# A nanobody against a bacterial HARE-type helix-turn-helix domain

A methionine sits at the start of a helix, just beyond a strand rich in lysine and arginine, in this bacterial HTH HARE-type domain-containing protein. The starting nanobody laid its CDR3 along that strand and over the methionine, while CDR1 and CDR2 met a neighboring helix and loop. All structures and binding effects here were computed rather than measured, and may be mistaken.

Target sequence: MENQQEIILKTLEILLEIQLSSVKKALGKDVSKSNIIRRKSVKRKSMIEYCVQILTGEQGPLHVDKLVNILEERFGRVTDRDPLSSALAKKAKQGLLVRRVSPAMFEILS

Starting nanobody: QVQLVESGGGSVQPGESLRLSCQASGRVPRIDIMAWYRQAPGKQRELVARISYRGFTKYGDSAWGRFTISRDNTRNTVYLQMTSLNVEDTAVYYCNGLKDLGVDSPYVDEYWGRGTQVTVSS

Predicted starting complex, target first:
Amino acid sequence: MENQQEIILKTLEILLEIQLSSVKKALGKDVSKSNIIRRKSVKRKSMIEYCVQILTGEQGPLHVDKLVNILEERFGRVTDRDPLSSALAKKAKQGLLVRRVSPAMFEILS
Amino acid sequence: QVQLVESGGGSVQPGESLRLSCQASGRVPRIDIMAWYRQAPGKQRELVARISYRGFTKYGDSAWGRFTISRDNTRNTVYLQMTSLNVEDTAVYYCNGLKDLGVDSPYVDEYWGRGTQVTVSS
Repeated sequence: MENQQEIILKTLEILLEIQLSSVKKALGKDVSKSNIIRRKSVKRKSMIEYCVQILTGEQGPLHVDKLVNILEERFGRVTDRDPLSSALAKKAKQGLLVRRVSPAMFEILS
Repeated sequence: QVQLVESGGGSVQPGESLRLSCQASGRVPRIDIMAWYRQAPGKQRELVARISYRGFTKYGDSAWGRFTISRDNTRNTVYLQMTSLNVEDTAVYYCNGLKDLGVDSPYVDEYWGRGTQVTVSS
């Protein structure tokens, strides 16, 4: 394992920095300049918005399985079939954005 | 909390190969997209390659034909095999991960590693 020790040591370094930041906070010190936290929530188009974009470019309905594949392949967004199908069906029932042509088949609302 | 840890960087001569690894630690069921970006001094960070949980890949222009991205979903680990390296590949390489928060959500969780240096010089 070429990098097992390197991975372990880098992971320990991060954990120690987190512990140090926690101690500094407990002592009343400023931790606002720490770069330890590497996560952020980023605003982007929802998967529903991408589906509208895909369907707007089509000359007919698409099956939800194809939408799942296009979302992943073209836009780098991953979902399972059932959550996407349920959300699109809800929009279609409300008369918004899309129309359900048949089970699991959606097209742009015109 | 998820931490992305890169490894495998180093100094090599032109024409040689390197394999980068990035392991996600923490309690996340899956990271939907894992990617490598790079940034050379004075340049903007650019996509090198990305791979989805199902194995769909996309490569940046600089990586085409020379680099291969792969992932091990059981270990939440992504790899970048770099071959035929040249001086222009010298950069800090960053591991990146994305997790979708829902089909109707306008938000994703994005994760960044600290980077690993790759230096190509004769």

Residues are numbered sequentially along each chain, not by an antibody scheme. Every swap was made in the binder, and each mutant was built from and compared with the best design so far.

## 1. L98E, G102D, D109I

Predicted affinity rose with L98E, G102D and D109I, and all three were carried forward. In CDR3, E98 formed a salt bridge with target R44, which leucine had only grazed, and D102 brushed target I7. I109 still lay against target R39 but gave up the aspartate's salt bridge to it and hydrogen bond to target S41. Pairing an acid with the basic strand plausibly helped, though the pose shifted and no swap was tested alone.

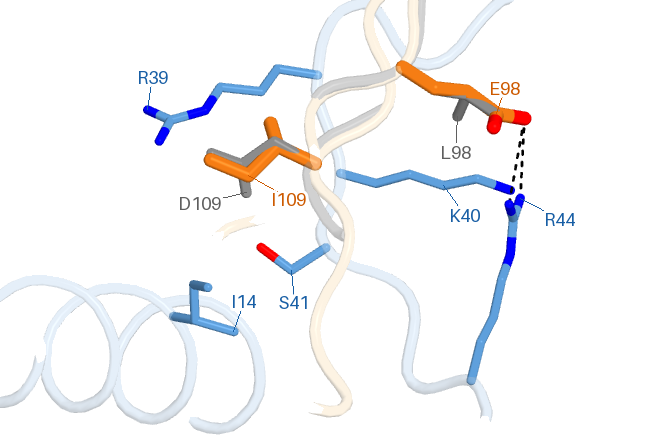
D109I and L98E near target R39, S41 and R44, with the old binder laid onto the new pose, old side chains gray, new ones orange and target residues blue. These views use one predicted model apiece and draw its polar contacts as dashes; some don't hold up in repeat predictions, and the text doesn't count them.

## 2. V103I, V108W

V103I with V108W was predicted to be very damaging. Binder V103 had nestled against target M47, P83 and L84, with backbone hydrogen bonds to M47 and I48. Isoleucine reached target A87 but lost the I48 bond, while W108 lost its backbone pairing with target V42. Extra bulk may have pushed the CDR3 backbone away from its partners.

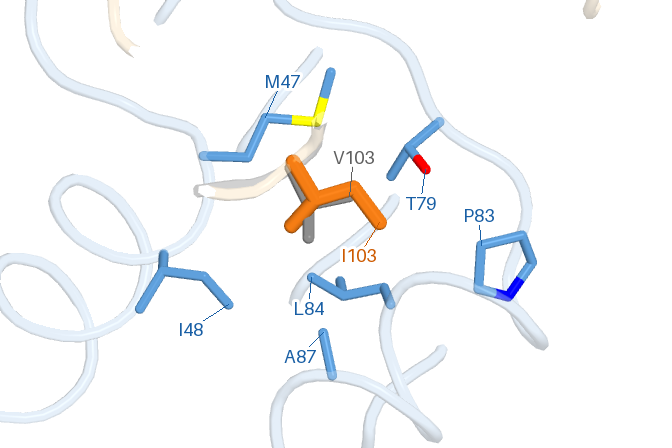
V103I among target M47, I48, P83, L84 and A87.

## 3. L101F, D102A

The mutant carrying L101F and D102A was predicted to bind more weakly. F101 kept the leucine's contacts with target K10 and T11 and added I14, while A102 lost a faint touch on target I7. These small local changes do not explain the decline.

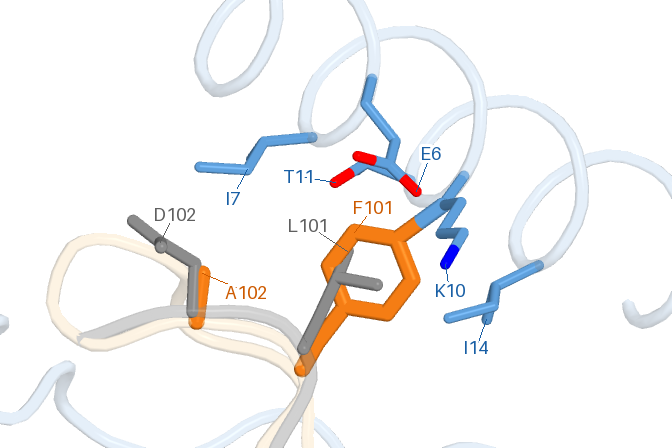
L101F and D102A beside target I7, K10, T11 and I14.

## 4. L101F, P106F, Y107T

Combining L101F, P106F and Y107T made predicted affinity fall sharply. Binder Y107 had covered target T11, I14, L15, I18 and K43, a largely nonpolar patch that threonine left. F106 kept the backbone bond to target R44 but moved from K43 toward S46 and E49. F101 touched the same residues as leucine. The loss could not be assigned to one swap.

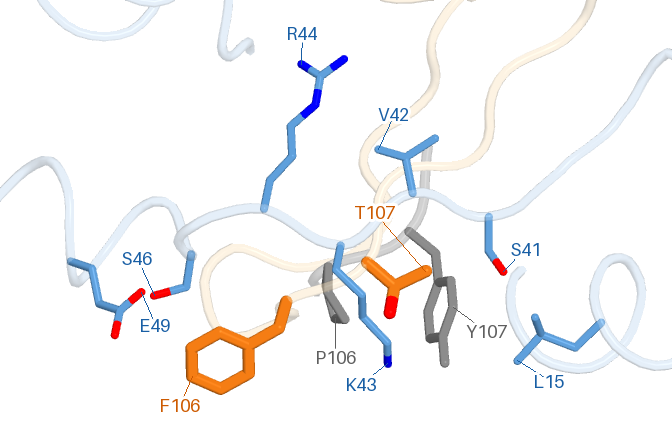
P106F and Y107T with target L15, K43, R44, S46 and E49.

## 5. L101S

On its own, L101S was predicted to be harmful. Leucine had rested on target K10 and T11, whereas serine made no lasting contact. A medium-sized nonpolar side chain seemed to suit this helix face, since the larger phenylalanine had also appeared only in poorer mutants.

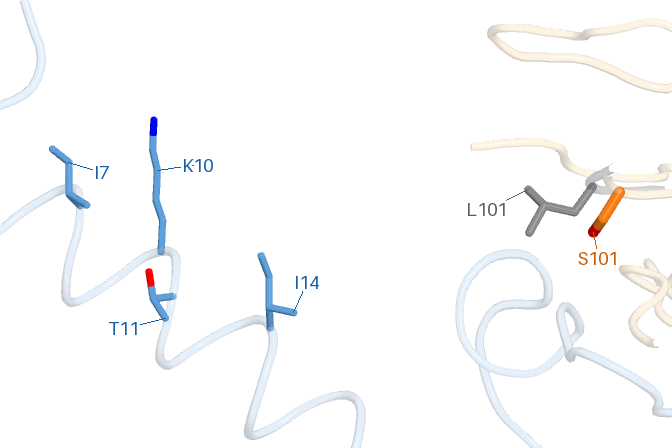
L101S opposite target I7, K10, T11 and I14.

## 6. I33Y, Y107F, V108A

I33Y, Y107F and V108A were predicted to be harmless together, but were not kept. In CDR1, Y33 added contact with target R77 and a hydrogen bond to the V78 backbone. F107 covered the same patch as tyrosine. A108 lost contact with target R44 yet stayed paired with V42, suggesting that the backbone mattered more here than the side chain.

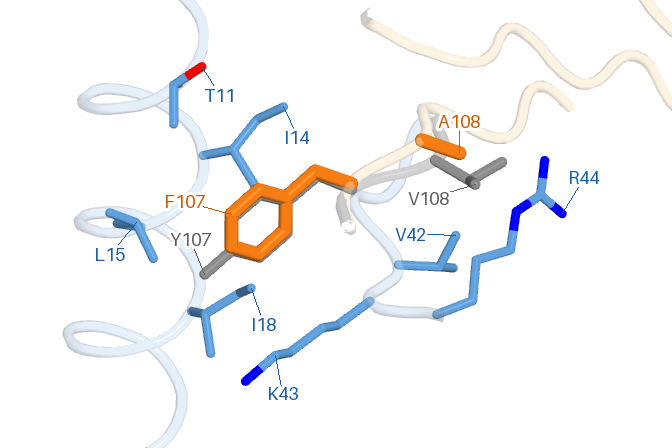
Y107F and V108A near target I14, L15, V42 and R44.

## 7. F56Y, V103F, P106D

With F56Y, V103F and P106D, the nanobody was predicted to bind far more weakly. It could not be placed reliably on the target, so the new contacts were unknown. Crowding by phenylalanine where valine had fitted against target M47, P83 and L84 was one possible cause.

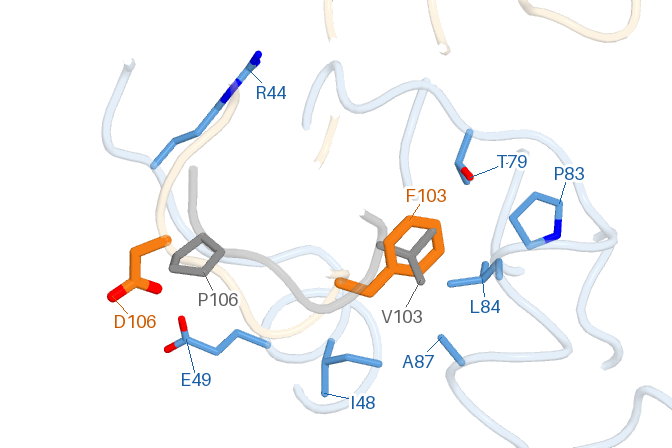
V103F and P106D with target R44, I48, P83 and L84.

## 8. D32S

The single CDR1 swap D32S was predicted to be advantageous and was kept. Serine settled against target V78, which aspartate had scarcely reached. Binder R30 also gained contact with V78, while binder I33 moved from it to target G76. A small, uncharged side chain probably sat more easily beside this nonpolar residue.

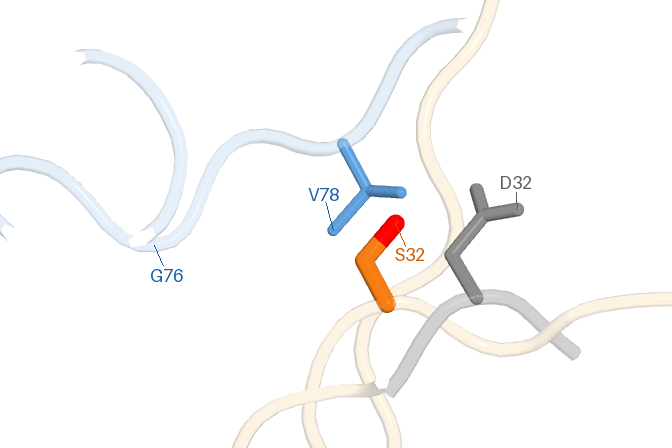
D32S next to target G76 and V78.

## 9. S105P

Predicted affinity fell steeply with S105P alone. Serine had only skimmed target K45, S46, M47 and R77, and proline made no stable contact. The pose shifted, and binder V103 lost its backbone bond to target I48. Proline restricts the backbone and lacks an amide hydrogen, so it probably distorted CDR3.

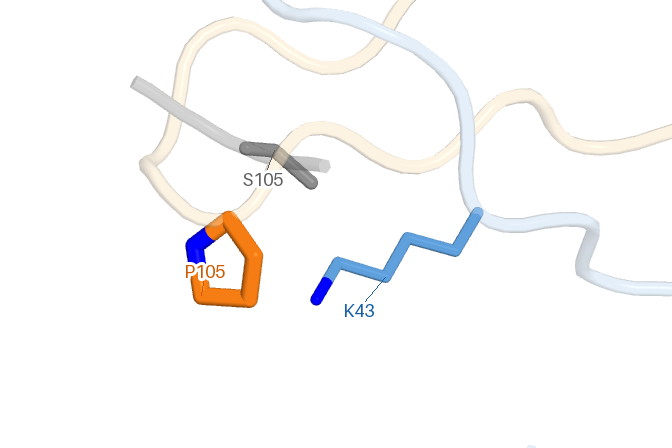
S105P near target K43, with the old binder laid onto the new pose.

## 10. R54H, D104E

R54H and D104E gave a mutant predicted to bind more tightly, and it became the best design so far. In CDR2, histidine replaced the arginine's salt bridge to target E72 with a hydrogen bond and let go of target N69. In CDR3, the longer E104 reached target K91 for a salt bridge, where aspartate had merely brushed S46 and I48. Either swap could have contributed.

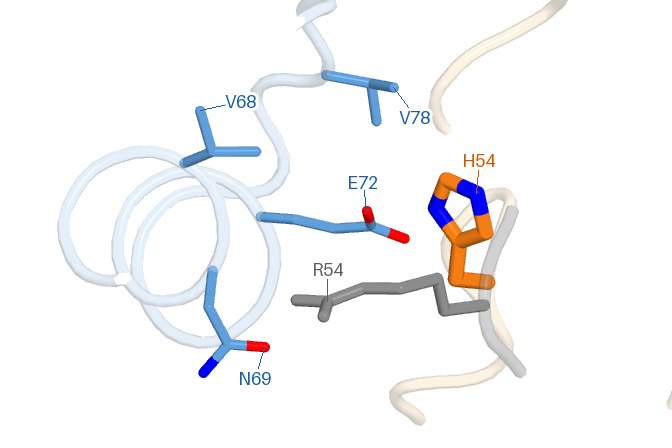
R54H beside target N69, E72 and V78.

## 11. H54P, F56W, V103I

The set H54P, F56W and V103I was predicted to be strongly harmful. Proline could not donate the histidine's hydrogen bonds to target E72, and W56 lost the phenylalanine's snug contact with target E72 and E73. The pose shifted, and binder S52 also left E72. I103 kept its backbone bonds, which pointed toward CDR2 as the likelier problem.

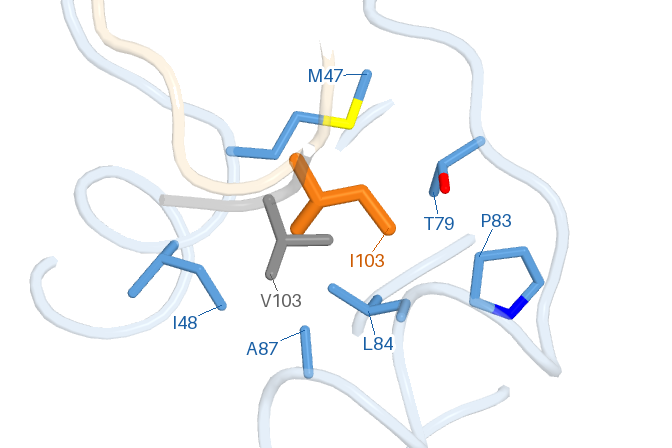
V103I against target M47, I48, P83 and L84.

## 12. F56E, S105T, V108Q

F56E, S105T and V108Q brought a large fall in predicted affinity. E56 put a negative charge beside target E72, and T105 only grazed target S46. Q108 paired its backbone with target S41 instead of V42 and hydrogen-bonded to K43. Both charge repulsion and a slipped strand pairing were plausible causes.

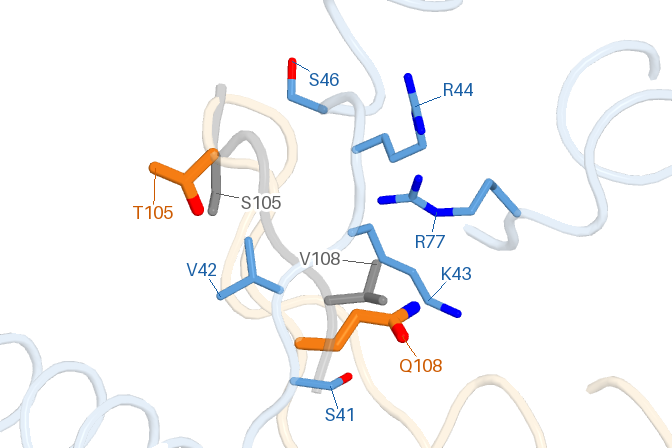
V108Q and S105T along target S41, V42, K43 and S46.

## 13. Y53Q, D100N

Y53Q plus D100N was predicted to be highly damaging. N100 kept its hydrogen bond to the target V78 backbone, but the salt bridge to target R77 became a neutral hydrogen bond. In CDR2, Q53 gained a hydrogen bond to target D80 and lost the backbone bond to E72. The missing charge, the missing ring or both may have mattered.

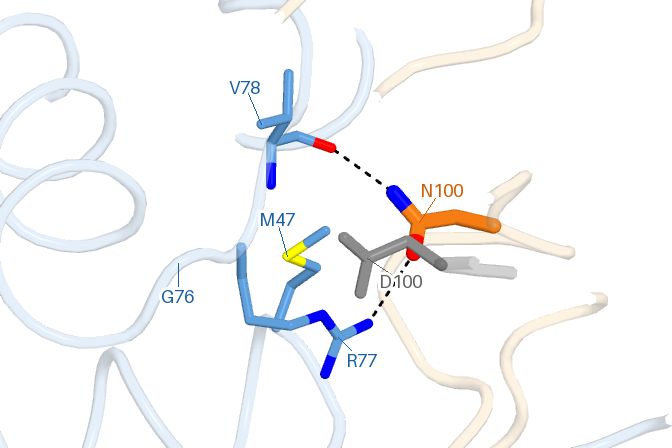
D100N with target M47, R77 and V78.

## 14. Y53R, Y111R

Much weaker binding was predicted for Y53R with Y111R. R53 formed a salt bridge with target D80 but, like glutamine, lost the backbone bond to E72. Y111 had lain on target R39, whereas R111 found no steady partner, and the pose shifted. A positive charge was probably unwelcome beside the basic strand.

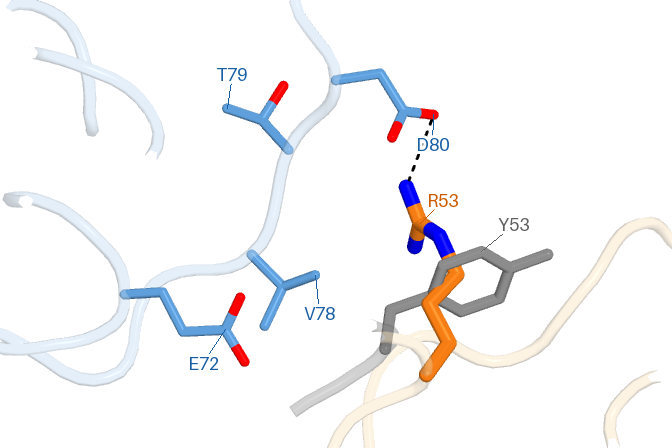
Y53R near target E72, V78 and D80.

## 15. P106D, Y107E

The acidic pair P106D and Y107E was predicted to be tolerated, without displacing the best design so far. D106 retained the backbone bond to target R44 and added a salt bridge to K43. Binder Y107, which by now lay only on target K43, traded that contact for a glutamate hydrogen bond to S41. This made P106D a less likely culprit in mutant 7.

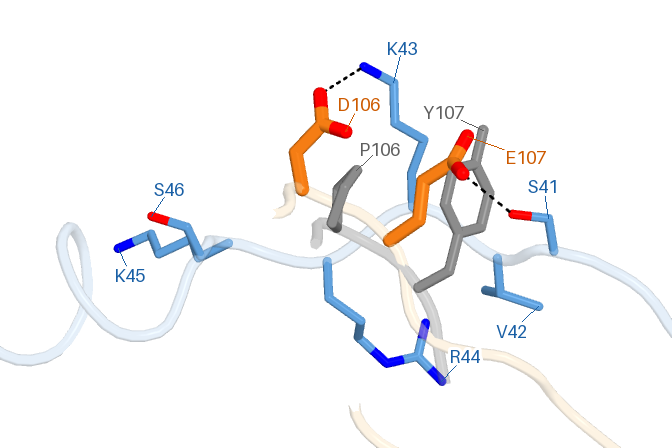
P106D and Y107E beside target S41, K43 and R44.

## 16. V108W, E110D

Predicted affinity fell with V108W and E110D. Tryptophan again lost the backbone pairing with target V42, lying instead on R39, K40 and R44. The shorter D110 lost both the salt bridge and the backbone bond to target K40. CDR3 appeared to have partly peeled away from the strand.

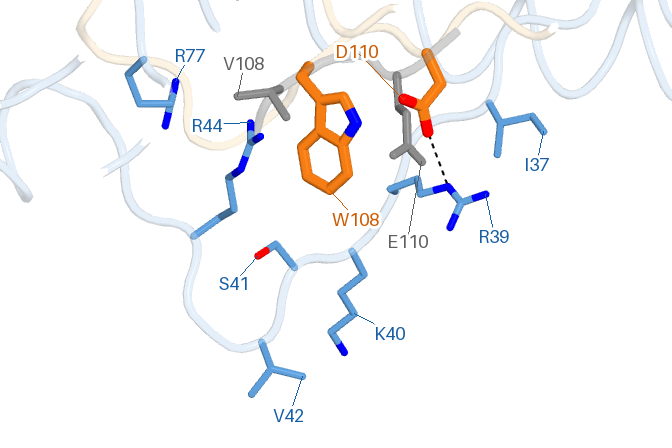
V108W and E110D along target R39, K40, V42 and R44.

## 17. E104D, Y107H

E104D with Y107H left predicted affinity about level, and neither was kept. H107 lay on target K43 as tyrosine had, while D104 lost the salt bridge to target K91. That bridge therefore seemed dispensable, hinting that R54H had driven the gain in mutant 10.

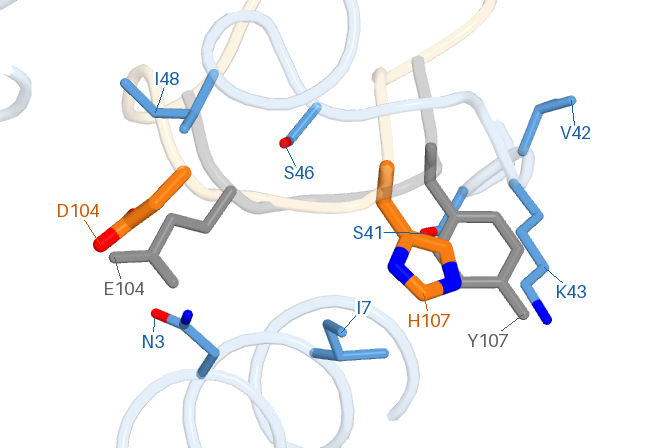
Y107H and E104D with target K43, S46 and I48.

## What the predictions favor

The best design overall was mutant 10, carrying D32S, R54H, L98E, G102D, D104E and D109I. It was predicted to bind far more tightly than the starting nanobody, with a confidently modelled interface.

Final nanobody: QVQLVESGGGSVQPGESLRLSCQASGRVPRISIMAWYRQAPGKQRELVARISYHGFTKYGDSAWGRFTISRDNTRNTVYLQMTSLNVEDTAVYYCNGEKDLDVESPYVIEYWGRGTQVTVSS

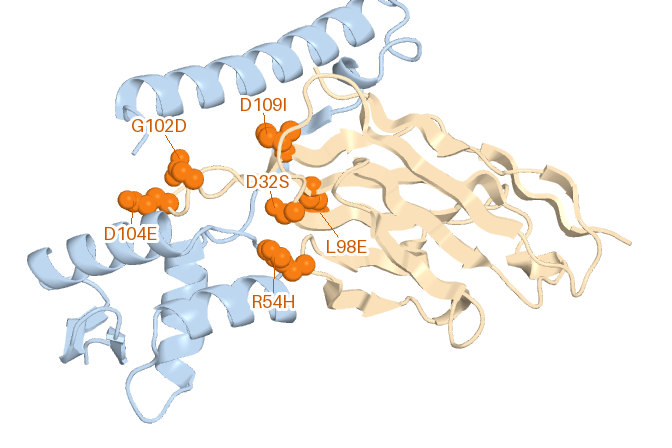
The final complex, with the target pale blue, the binder pale orange and side chains that differ from the start shown as orange spheres.

The predictions favor a CDR3 whose backbone pairs with target R38, K40, V42 and R44 and then with M47 and I48. That appears to call for a compact valine at binder position 103, serine at 105, and valine or alanine at 108. Acidic binder side chains suit the surrounding basic residues: E98 for target R44, D100 for R77 and E110 for K40. Leucine is preferred at binder position 101, while 104, 106 and 107 allow some variation.

At the other end of the site, the predictions favor small, neutral S32 and aromatic Y53 against target V78, with hydrogen-bonding S52 and H54 and the ring of F56 around target E72. The clearest things to avoid are proline at binder position 105 and serine at 101. Mutants with several swaps also argue against extra bulk at 103 or 108, an acid facing target E72, and added positive charge beside the basic strand.